The target is a gluconate 2-dehydrogenase subunit 3 family protein from Gemmatimonadota.

Target sequence: MARDGGGVYVSRVSVLAAVQPAFRAIAATVVPEAGTLDAGGWMELERIVEQALAPRSPRLQHQLVTLIRAIEWLPLLRYGRRFTRLDPRRRARVLEVLQNSPLLLLRRGFWGLRTLALMGYYARPAAAASIGYRADPRGWAARR

Starting minibinder: MTYQEQFIKLLVELGAHKDKHPLPIERLNELIDVFGKMLDEKLKDEEDKEFVLDLVKSFAHIQFGVEEEQ

Folding the sequences together gives this model.
């Protein structure tokens, strides 16, 4: 349990801190709506993603960070620029290569990143406005 | 409506209600089912699908809370 100020002492772990700009660029590529988030929106998305990552093994967390770093720097080989310095079309092409990769780790890593980004964006309460959803105060009972 | 659109609508609904209502087990199952169908269109490898489905299950449990089945 990662909590400050509570009655239980647990160290806080931030998986994304070392790779935040690259993660945001990846997220904005796979979920274009995320590209318009303000700082608070990004913080909430990242908080949700960090919560999903926190119970995962250190090995999985390390693999994810390593993949994000690879995505950030690999485009130098083809485009002479880091991922965060690419235009949206080139970013999409880089990720398409991973999506279609014959290498299992790259392919699963891509789908994991896409899933985390998608869920982090759309699980924020504010995301309802982006698709025109109107929450009913009665919650689940309102659905018919 | 595509399975991805259905999945997104479910996520938005869950996010809009998460602070007030734990996720009913039926809604978790619907989220997983819709997401699985979306993956069937995009992934052929069963282990890839299983890996990604496990992430969705874990995420939903953590973010939304799951109502205990009675």
């Amino acid at each position: 349990m990662a909590r400050d100020g509570g009655g239980v002492y647990v160290s806080r772990v931030s998986v994304l801190a070392a790779v935040q700009p690259a993660f945001r660029a990846i997220a904005a590529t796979v979920v274009p709506e995320a590209g318009t988030l303000d700082a608070g929106g990004w913080m909430e998305l990242e908080r949700i993603v960090e919560q999903a990552l926190a119970p995962r093994s250190p090995r999985l967390q390390h693999q994810l960070v390593t993949l994000i770093r690879a995505i950030e720097w690999l485009p130098l080989l083809r485009y002479g620029r880091r991922f965060t310095r690419l235009d949206p079309r080139r970013r999409a092409r880089v990720l398409e290569v991973l999506q279609n990769s014959p290498l299992l780790l790259l392919r699963r890593g891509f789908w994991g990143l896409r899933t985390l980004a998608l869920m982090g964006y759309y699980a924020r309460p504010a995301a309802a406005a982006s698709i025109g959803y109107r929450a009913d105060p009665r919650g689940w009972a309102a659905r018919r | 409506m595509t399975y991805q659109e259905q999945f997104i609508k479910l996520l938005v609904e869950l996010g809009a209600h998460k602070d007030k209502h734990p996720l009913p087990i039926e809604r978790l199952n619907e989220l997983i089912d819709v997401f699985g169908k979306m993956l069937d269109e995009k992934l052929k490898d069963e282990e890839d699908k299983e890996f990604v489905l496990d992430l969705v299950k874990s995420f939903a449990h953590i973010q939304f809370g799951v109502e205990e089945e009675q």

All structures and binding outcomes here come from computed models of the complex, not from measurements.

## Trial 1

Binder Ile8 rests on target Leu118 and Tyr122, while Gly15 grazes target Ala123. Which is predicted to bind more strongly, Ile8Trp with Gly15Phe or the starting design, our initial reference?

Result: The reference. The variant has no reliable docking position, perhaps because two added aromatic side chains crowd the first helix's contact face.

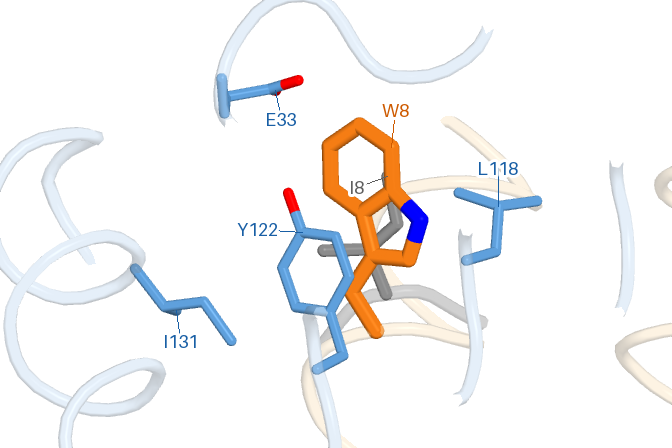
Ile8Trp near target Leu118 and Tyr122, with the old side chain gray, the new one orange and target residues blue. These views use one predicted model apiece and draw its polar contacts as dashes; some don't hold up in repeat predictions, and the text doesn't count them.

## Trial 2

Binder Leu11 contacts target Met119 and Tyr122. Does Leu11Val enhance predicted binding?

Result: No, it is essentially unaltered, and the reference stays. Valine keeps both partners and adds target Ala123, suggesting that a smaller hydrophobic residue suffices.

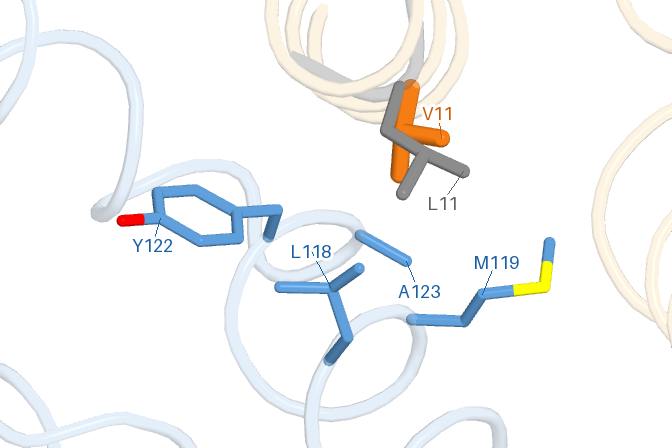
Leu11Val with target Met119, Tyr122 and Ala123.

## Trial 3

Binder Leu14 and His17 touch target Trp140; His17 also meets target Ala135 and Gly139 and hydrogen-bonds to Tyr133. Where does Leu14Val with His17Phe land relative to the reference?

Result: On par in the prediction, so neither is kept. Both positions lose steady contact, so those interactions may be dispensable, or the mutations may offset each other.

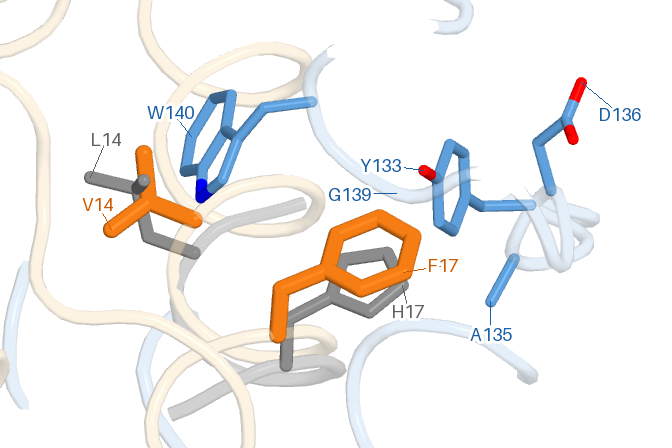
Leu14Val and His17Phe with target Tyr133 and Trp140.

## Trial 4

Binder Leu14 lies against target Trp140, while Leu28, in the binder's second helix, has no steady partner. Which should bind more strongly, Leu14Ala with Leu28Tyr or the reference?

Result: The variant is predicted to be far stronger and becomes the reference. Ala14 only brushes Trp140, and Tyr28 makes no lasting target contact. Elsewhere, binder Leu55 gains target Gly112 and Thr115. The helices may settle differently, but neither mutation can be credited alone.

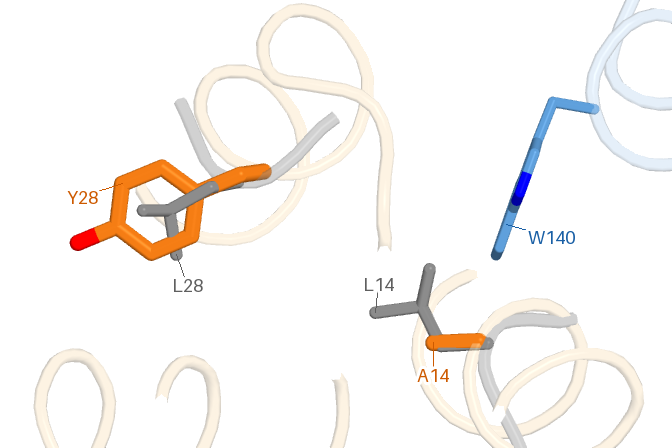
Leu14Ala and Leu28Tyr with target Trp140.

## Trial 5

Val52, in the binder's third helix, sits against target Trp111 and Thr115. Does Val52Tyr enhance modelled binding?

Result: No, it is about the same, and valine stays. Tyrosine touches target Trp111 and Gly112 and hydrogen-bonds to the Arg108 backbone, but contacts lost along the binder's first helix may cancel the gain.

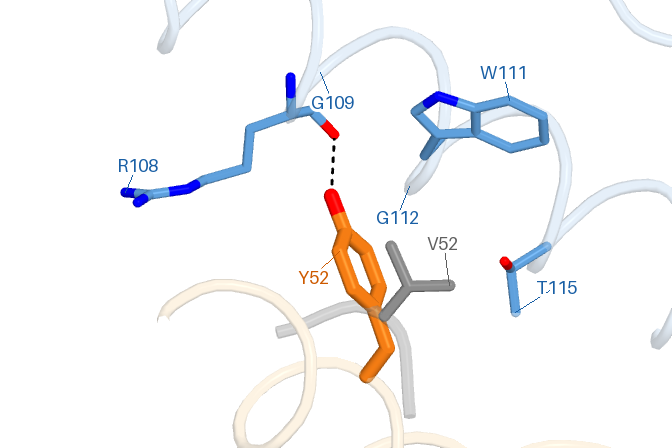
Val52Tyr with target Arg108, Trp111 and Gly112.

## Trial 6

Binder Val12 nestles among target Tyr122, Ala128, Ile131 and Tyr133; neighbouring Glu13 meets target Tyr133, Trp140 and Arg143. Where does Val12Trp with Glu13Asp land?

Result: Far below the reference in predicted binding. The binder shifts, Trp12 retains only Ala128, and Asp13 loses steady contact. Tryptophan may be too large and aspartate too short.

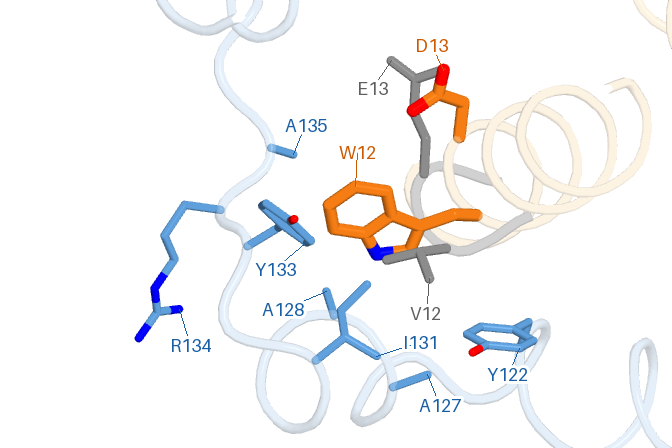
Val12Trp and Glu13Asp with target Tyr122, Ala128 and Tyr133.

## Trial 7

Binder Arg27 touches target Trp140 and Arg143, and binder loop residue Leu43 touches target Trp111. Which is the stronger predicted binder, Arg27Pro with Leu43Ile or the reference?

Result: The reference, by far. The variant cannot be placed with confidence. Proline plausibly disrupts the second helix, though Leu43Ile may contribute.

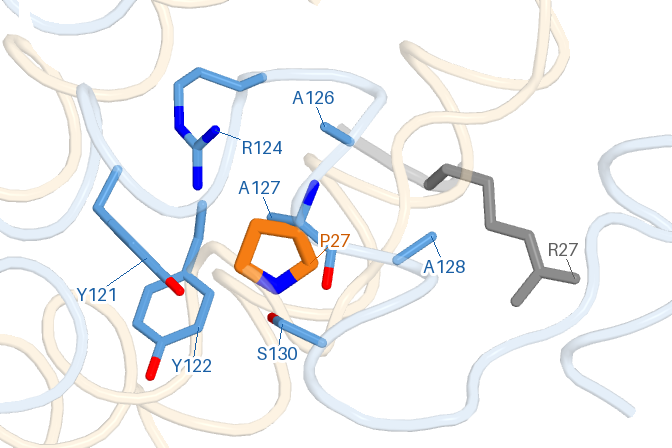
Arg27Pro laid onto the earlier design's pose, with target Tyr122, Ala127 and Ala128.

## Trial 8

Binder Gln63, late in the third helix, contacts target Ile48 and hydrogen-bonds to Gln51. Does Gln63Tyr enhance predicted binding?

Result: Yes, and the variant becomes the reference. Tyrosine lies against target Ile48, Gln51 and Ala123. Covering this largely nonpolar patch with a ring seems worth more than the hydrogen bond.

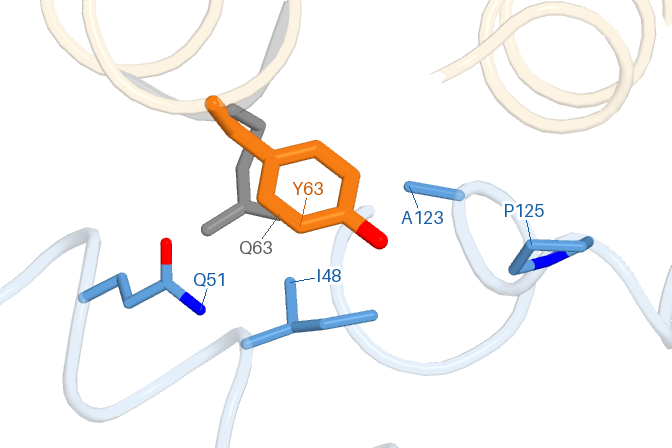
Gln63Tyr with target Ile48, Gln51 and Ala123.

## Trial 9

Binder loop residue Leu23 meets target Trp140, and binder Val52 meets target Trp111 and Thr115. Where does Leu23Ile with Val52Lys land?

Result: Far below the reference in the models. Ile23 keeps Trp140, Lys52 keeps only Trp111, and binder Asp45 and Asp48 lose salt bridges to target Arg107. A positive charge probably suits this arginine-rich region poorly, though its effect is not isolated.

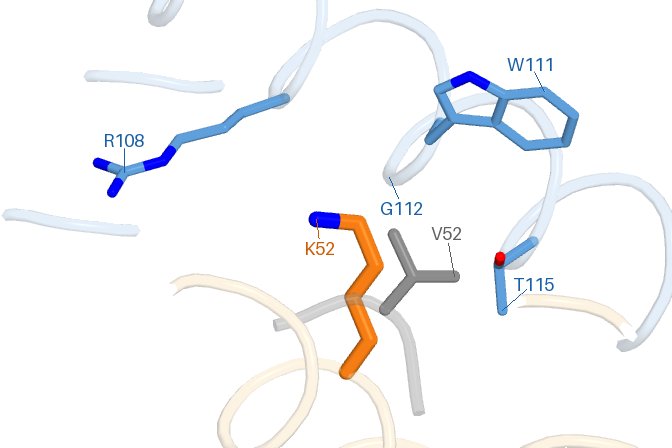
Val52Lys with target Arg108, Trp111 and Thr115.

## Trial 10

Binder Asp48, early in the third helix, forms salt bridges with target Arg107 and Arg108. Which is expected to bind more strongly, Asp48Trp or the reference?

Result: The reference, by a wide margin. Tryptophan touches both arginines and target Leu104 but cannot pair with their charges, and binder Asp45 and Glu47 also lose salt bridges. Charge apparently matters more here than bulk.

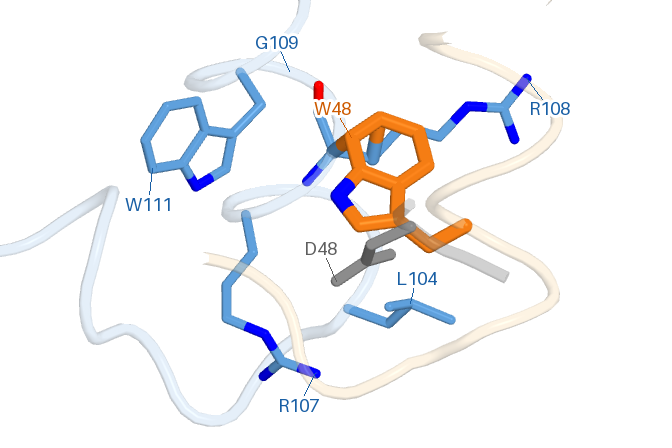
Asp48Trp with target Leu104, Arg107 and Arg108.

## Trial 11

Binder Phe64, late in the third helix, rests on target Ala123. Does Phe64Gln enhance computed binding?

Result: No, it reduces it sharply. Glutamine finds no steady partner, and several distant contacts disappear. The hydrophobic ring may help seat the helix.

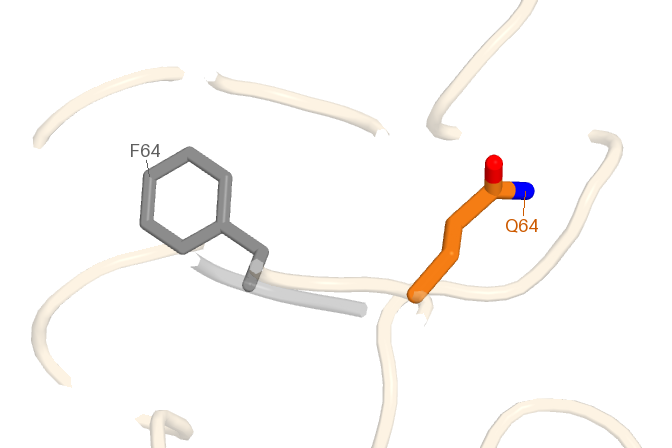
Phe64Gln, with the old binder laid onto the new pose and no target residue close enough to draw.

## Trial 12

Binder Arg27 leans on target Trp140, close to the like charge of Arg143. Where does Arg27Gly land?

Result: Far below the reference in predicted strength. Glycine merely grazes target Ala128. Lost packing and a more flexible helix probably outweigh any relief from repulsion.

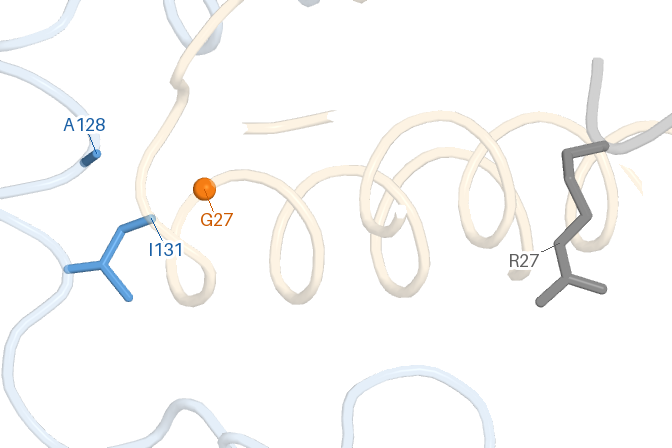
Arg27Gly, with the old binder laid onto the new pose, beside target Ala128 and Ile131.

## Trial 13

Binder Val12 contacts target Tyr122, Ala127, Ala128, Ile131 and Tyr133, while binder Ala14 skims target Trp140. Which do the models favor, Val12Trp with Ala14Trp or the reference?

Result: The reference, by a large margin. No dependable bound arrangement emerges. Both variants carrying Trp12 fare badly, suggesting limited room there, although neither tests it alone.

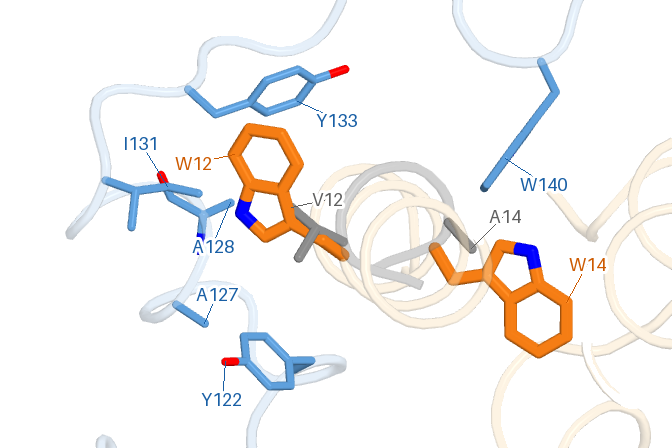
Val12Trp and Ala14Trp with target Tyr122, Tyr133 and Trp140.

## Trial 14

Binder loop residue His21 touches target Trp140, and binder Tyr63 covers target Ile48, Gln51 and Ala123. Does His21Glu with Tyr63His enhance predicted binding?

Result: No, it reduces it. Glu21 retains Trp140. His63 keeps Ile48 and hydrogen-bonds to Gln51 but loses Ala123. This resemblance to the earlier glutamine may explain part of the decline.

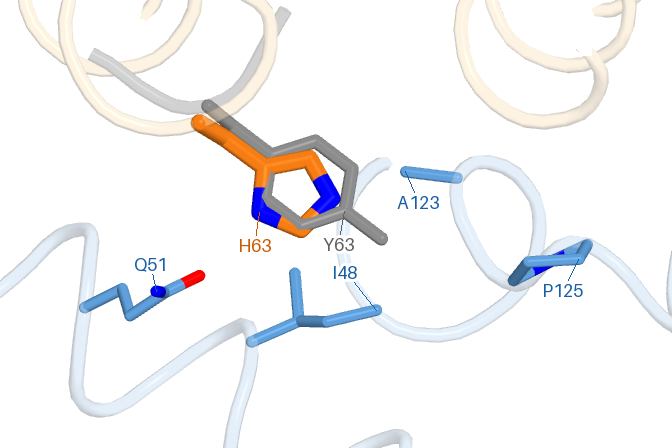
Tyr63His with target Ile48, Gln51 and Ala123.

## Trial 15

Binder Leu23 and Arg27 both contact target Trp140, with Arg27 near target Arg143. Where does Leu23Ile with Arg27Glu land?

Result: Below the reference, as computed. Both retain Trp140, and binder Glu13, Glu27 and Glu30 form salt bridges with Arg143. However, binder Asp48 loses its bridge to target Arg108, and binder Val56 leaves target Met119. These losses may outweigh the gains.

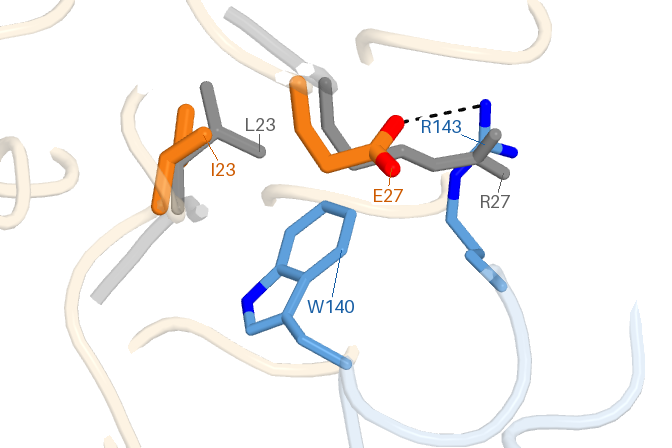
Leu23Ile and Arg27Glu with target Trp140 and Arg143.

## Trial 16

Binder His21 and Phe64 touch target Trp140 and Ala123, respectively. Which is predicted to bind more strongly, His21Phe with Phe64Lys or the reference?

Result: The reference. Phe21 moves to target Arg138 and Gly139, Lys64 has no steady partner, and binder Phe59 also loses Ala123. This fits a hydrophobic preference at position 64, though both mutations could matter.

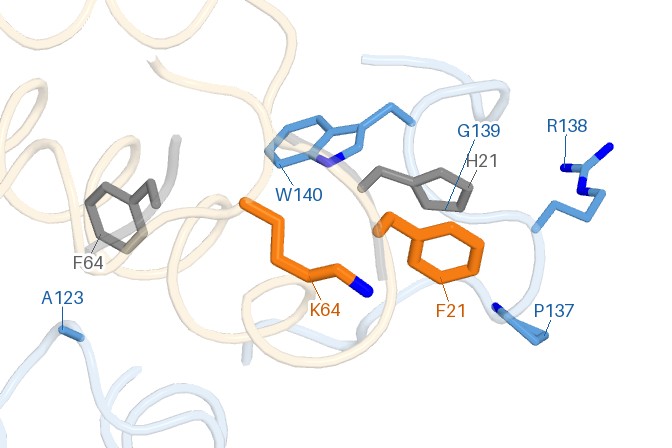
His21Phe and Phe64Lys with target Ala123, Arg138, Gly139 and Trp140.

## Trial 17

Binder Ser58, in the third helix, lightly contacts target Pro55 and Arg56. Does Ser58Lys enhance modelled binding?

Result: No, it is roughly unchanged, and serine stays. Lysine lies against Arg56, where added packing and charge repulsion may balance.

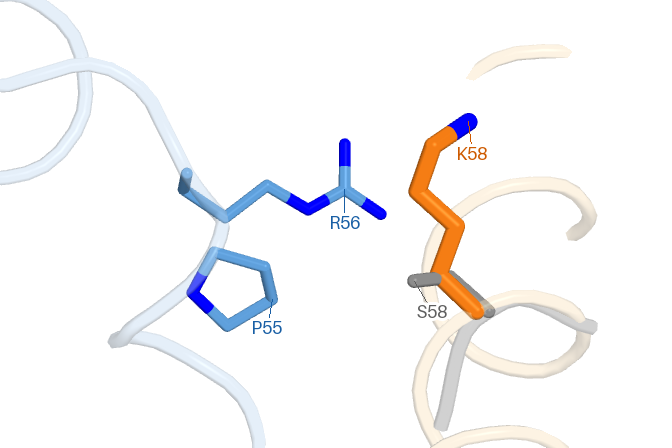
Ser58Lys with target Pro55 and Arg56.

## Trial 18

Binder Gln4, in the first helix, hydrogen-bonds to target Arg114, and binder Val52 touches target Trp111 and Thr115. Where does Gln4Glu with Val52Leu land?

Result: Above the reference in predicted binding, and both are kept. Glu4 forms a salt bridge with Arg114, Leu52 retains Trp111, and binder Ile8 regains target Leu118. Charge pairing is a plausible contributor, but the two mutations' effects cannot be separated.

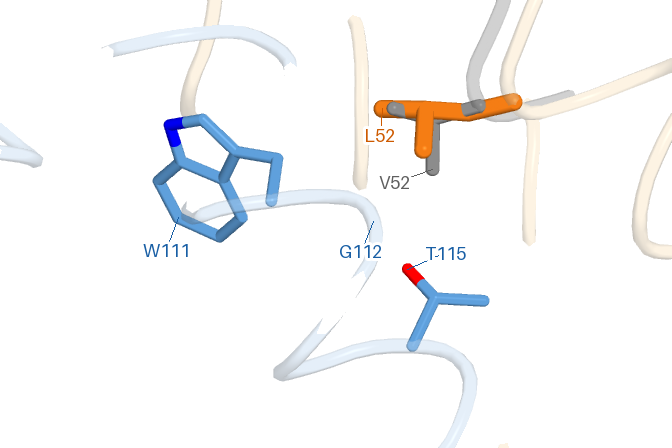
Val52Leu with target Trp111, Gly112 and Thr115.

## Which design ranks highest?

The best design carries Gln4Glu, Leu14Ala, Leu28Tyr, Val52Leu and Gln63Tyr. It has a confidently modelled interface and is predicted to bind far better than the start.

Final sequence: MTYEEQFIKLLVEAGAHKDKHPLPIERYNELIDVFGKMLDEKLKDEEDKEFLLDLVKSFAHIYFGVEEEQ

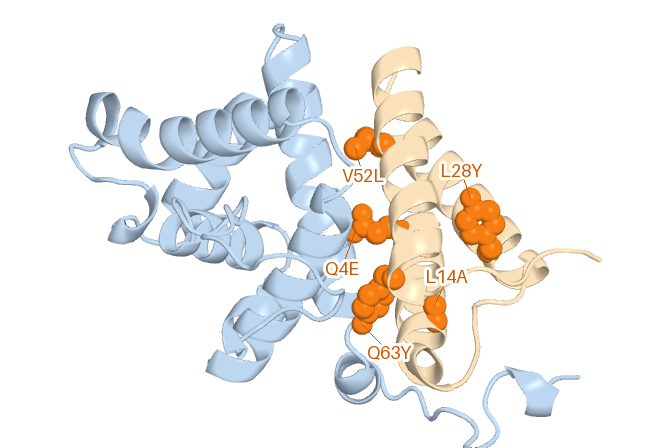
The final complex, with the target pale blue, the binder pale orange and side chains that differ from the start as orange spheres.

## What does this target want from a binder?

The predictions favor hydrophobic packing bordered by well-placed acids. Binder Ile8, Leu11 and a compact Val12 cover target Tyr122, while aromatic binder residues 59, 63 and 64 gather around target Ala123. Binder Glu47 and Asp48 pair with the target's Arg107 and Arg108 patch, and binder Glu4 with target Arg114.

Beside target Trp111, the models accept uncharged valine, tyrosine or leucine at binder position 52. Around target Trp140, they favor keeping binder His21, Leu23 and the long Arg27, with a small Ala14 introduced together with Tyr28.

They disfavor removing the acid at 48, polar residues at 64 and helix breakers at 27. Lysine at 52 and bulky aromatics at 8, 12, 14 or 15 also look risky, although each was tried only alongside another mutation. Extra contacts or salt bridges do not by themselves ensure stronger predicted binding.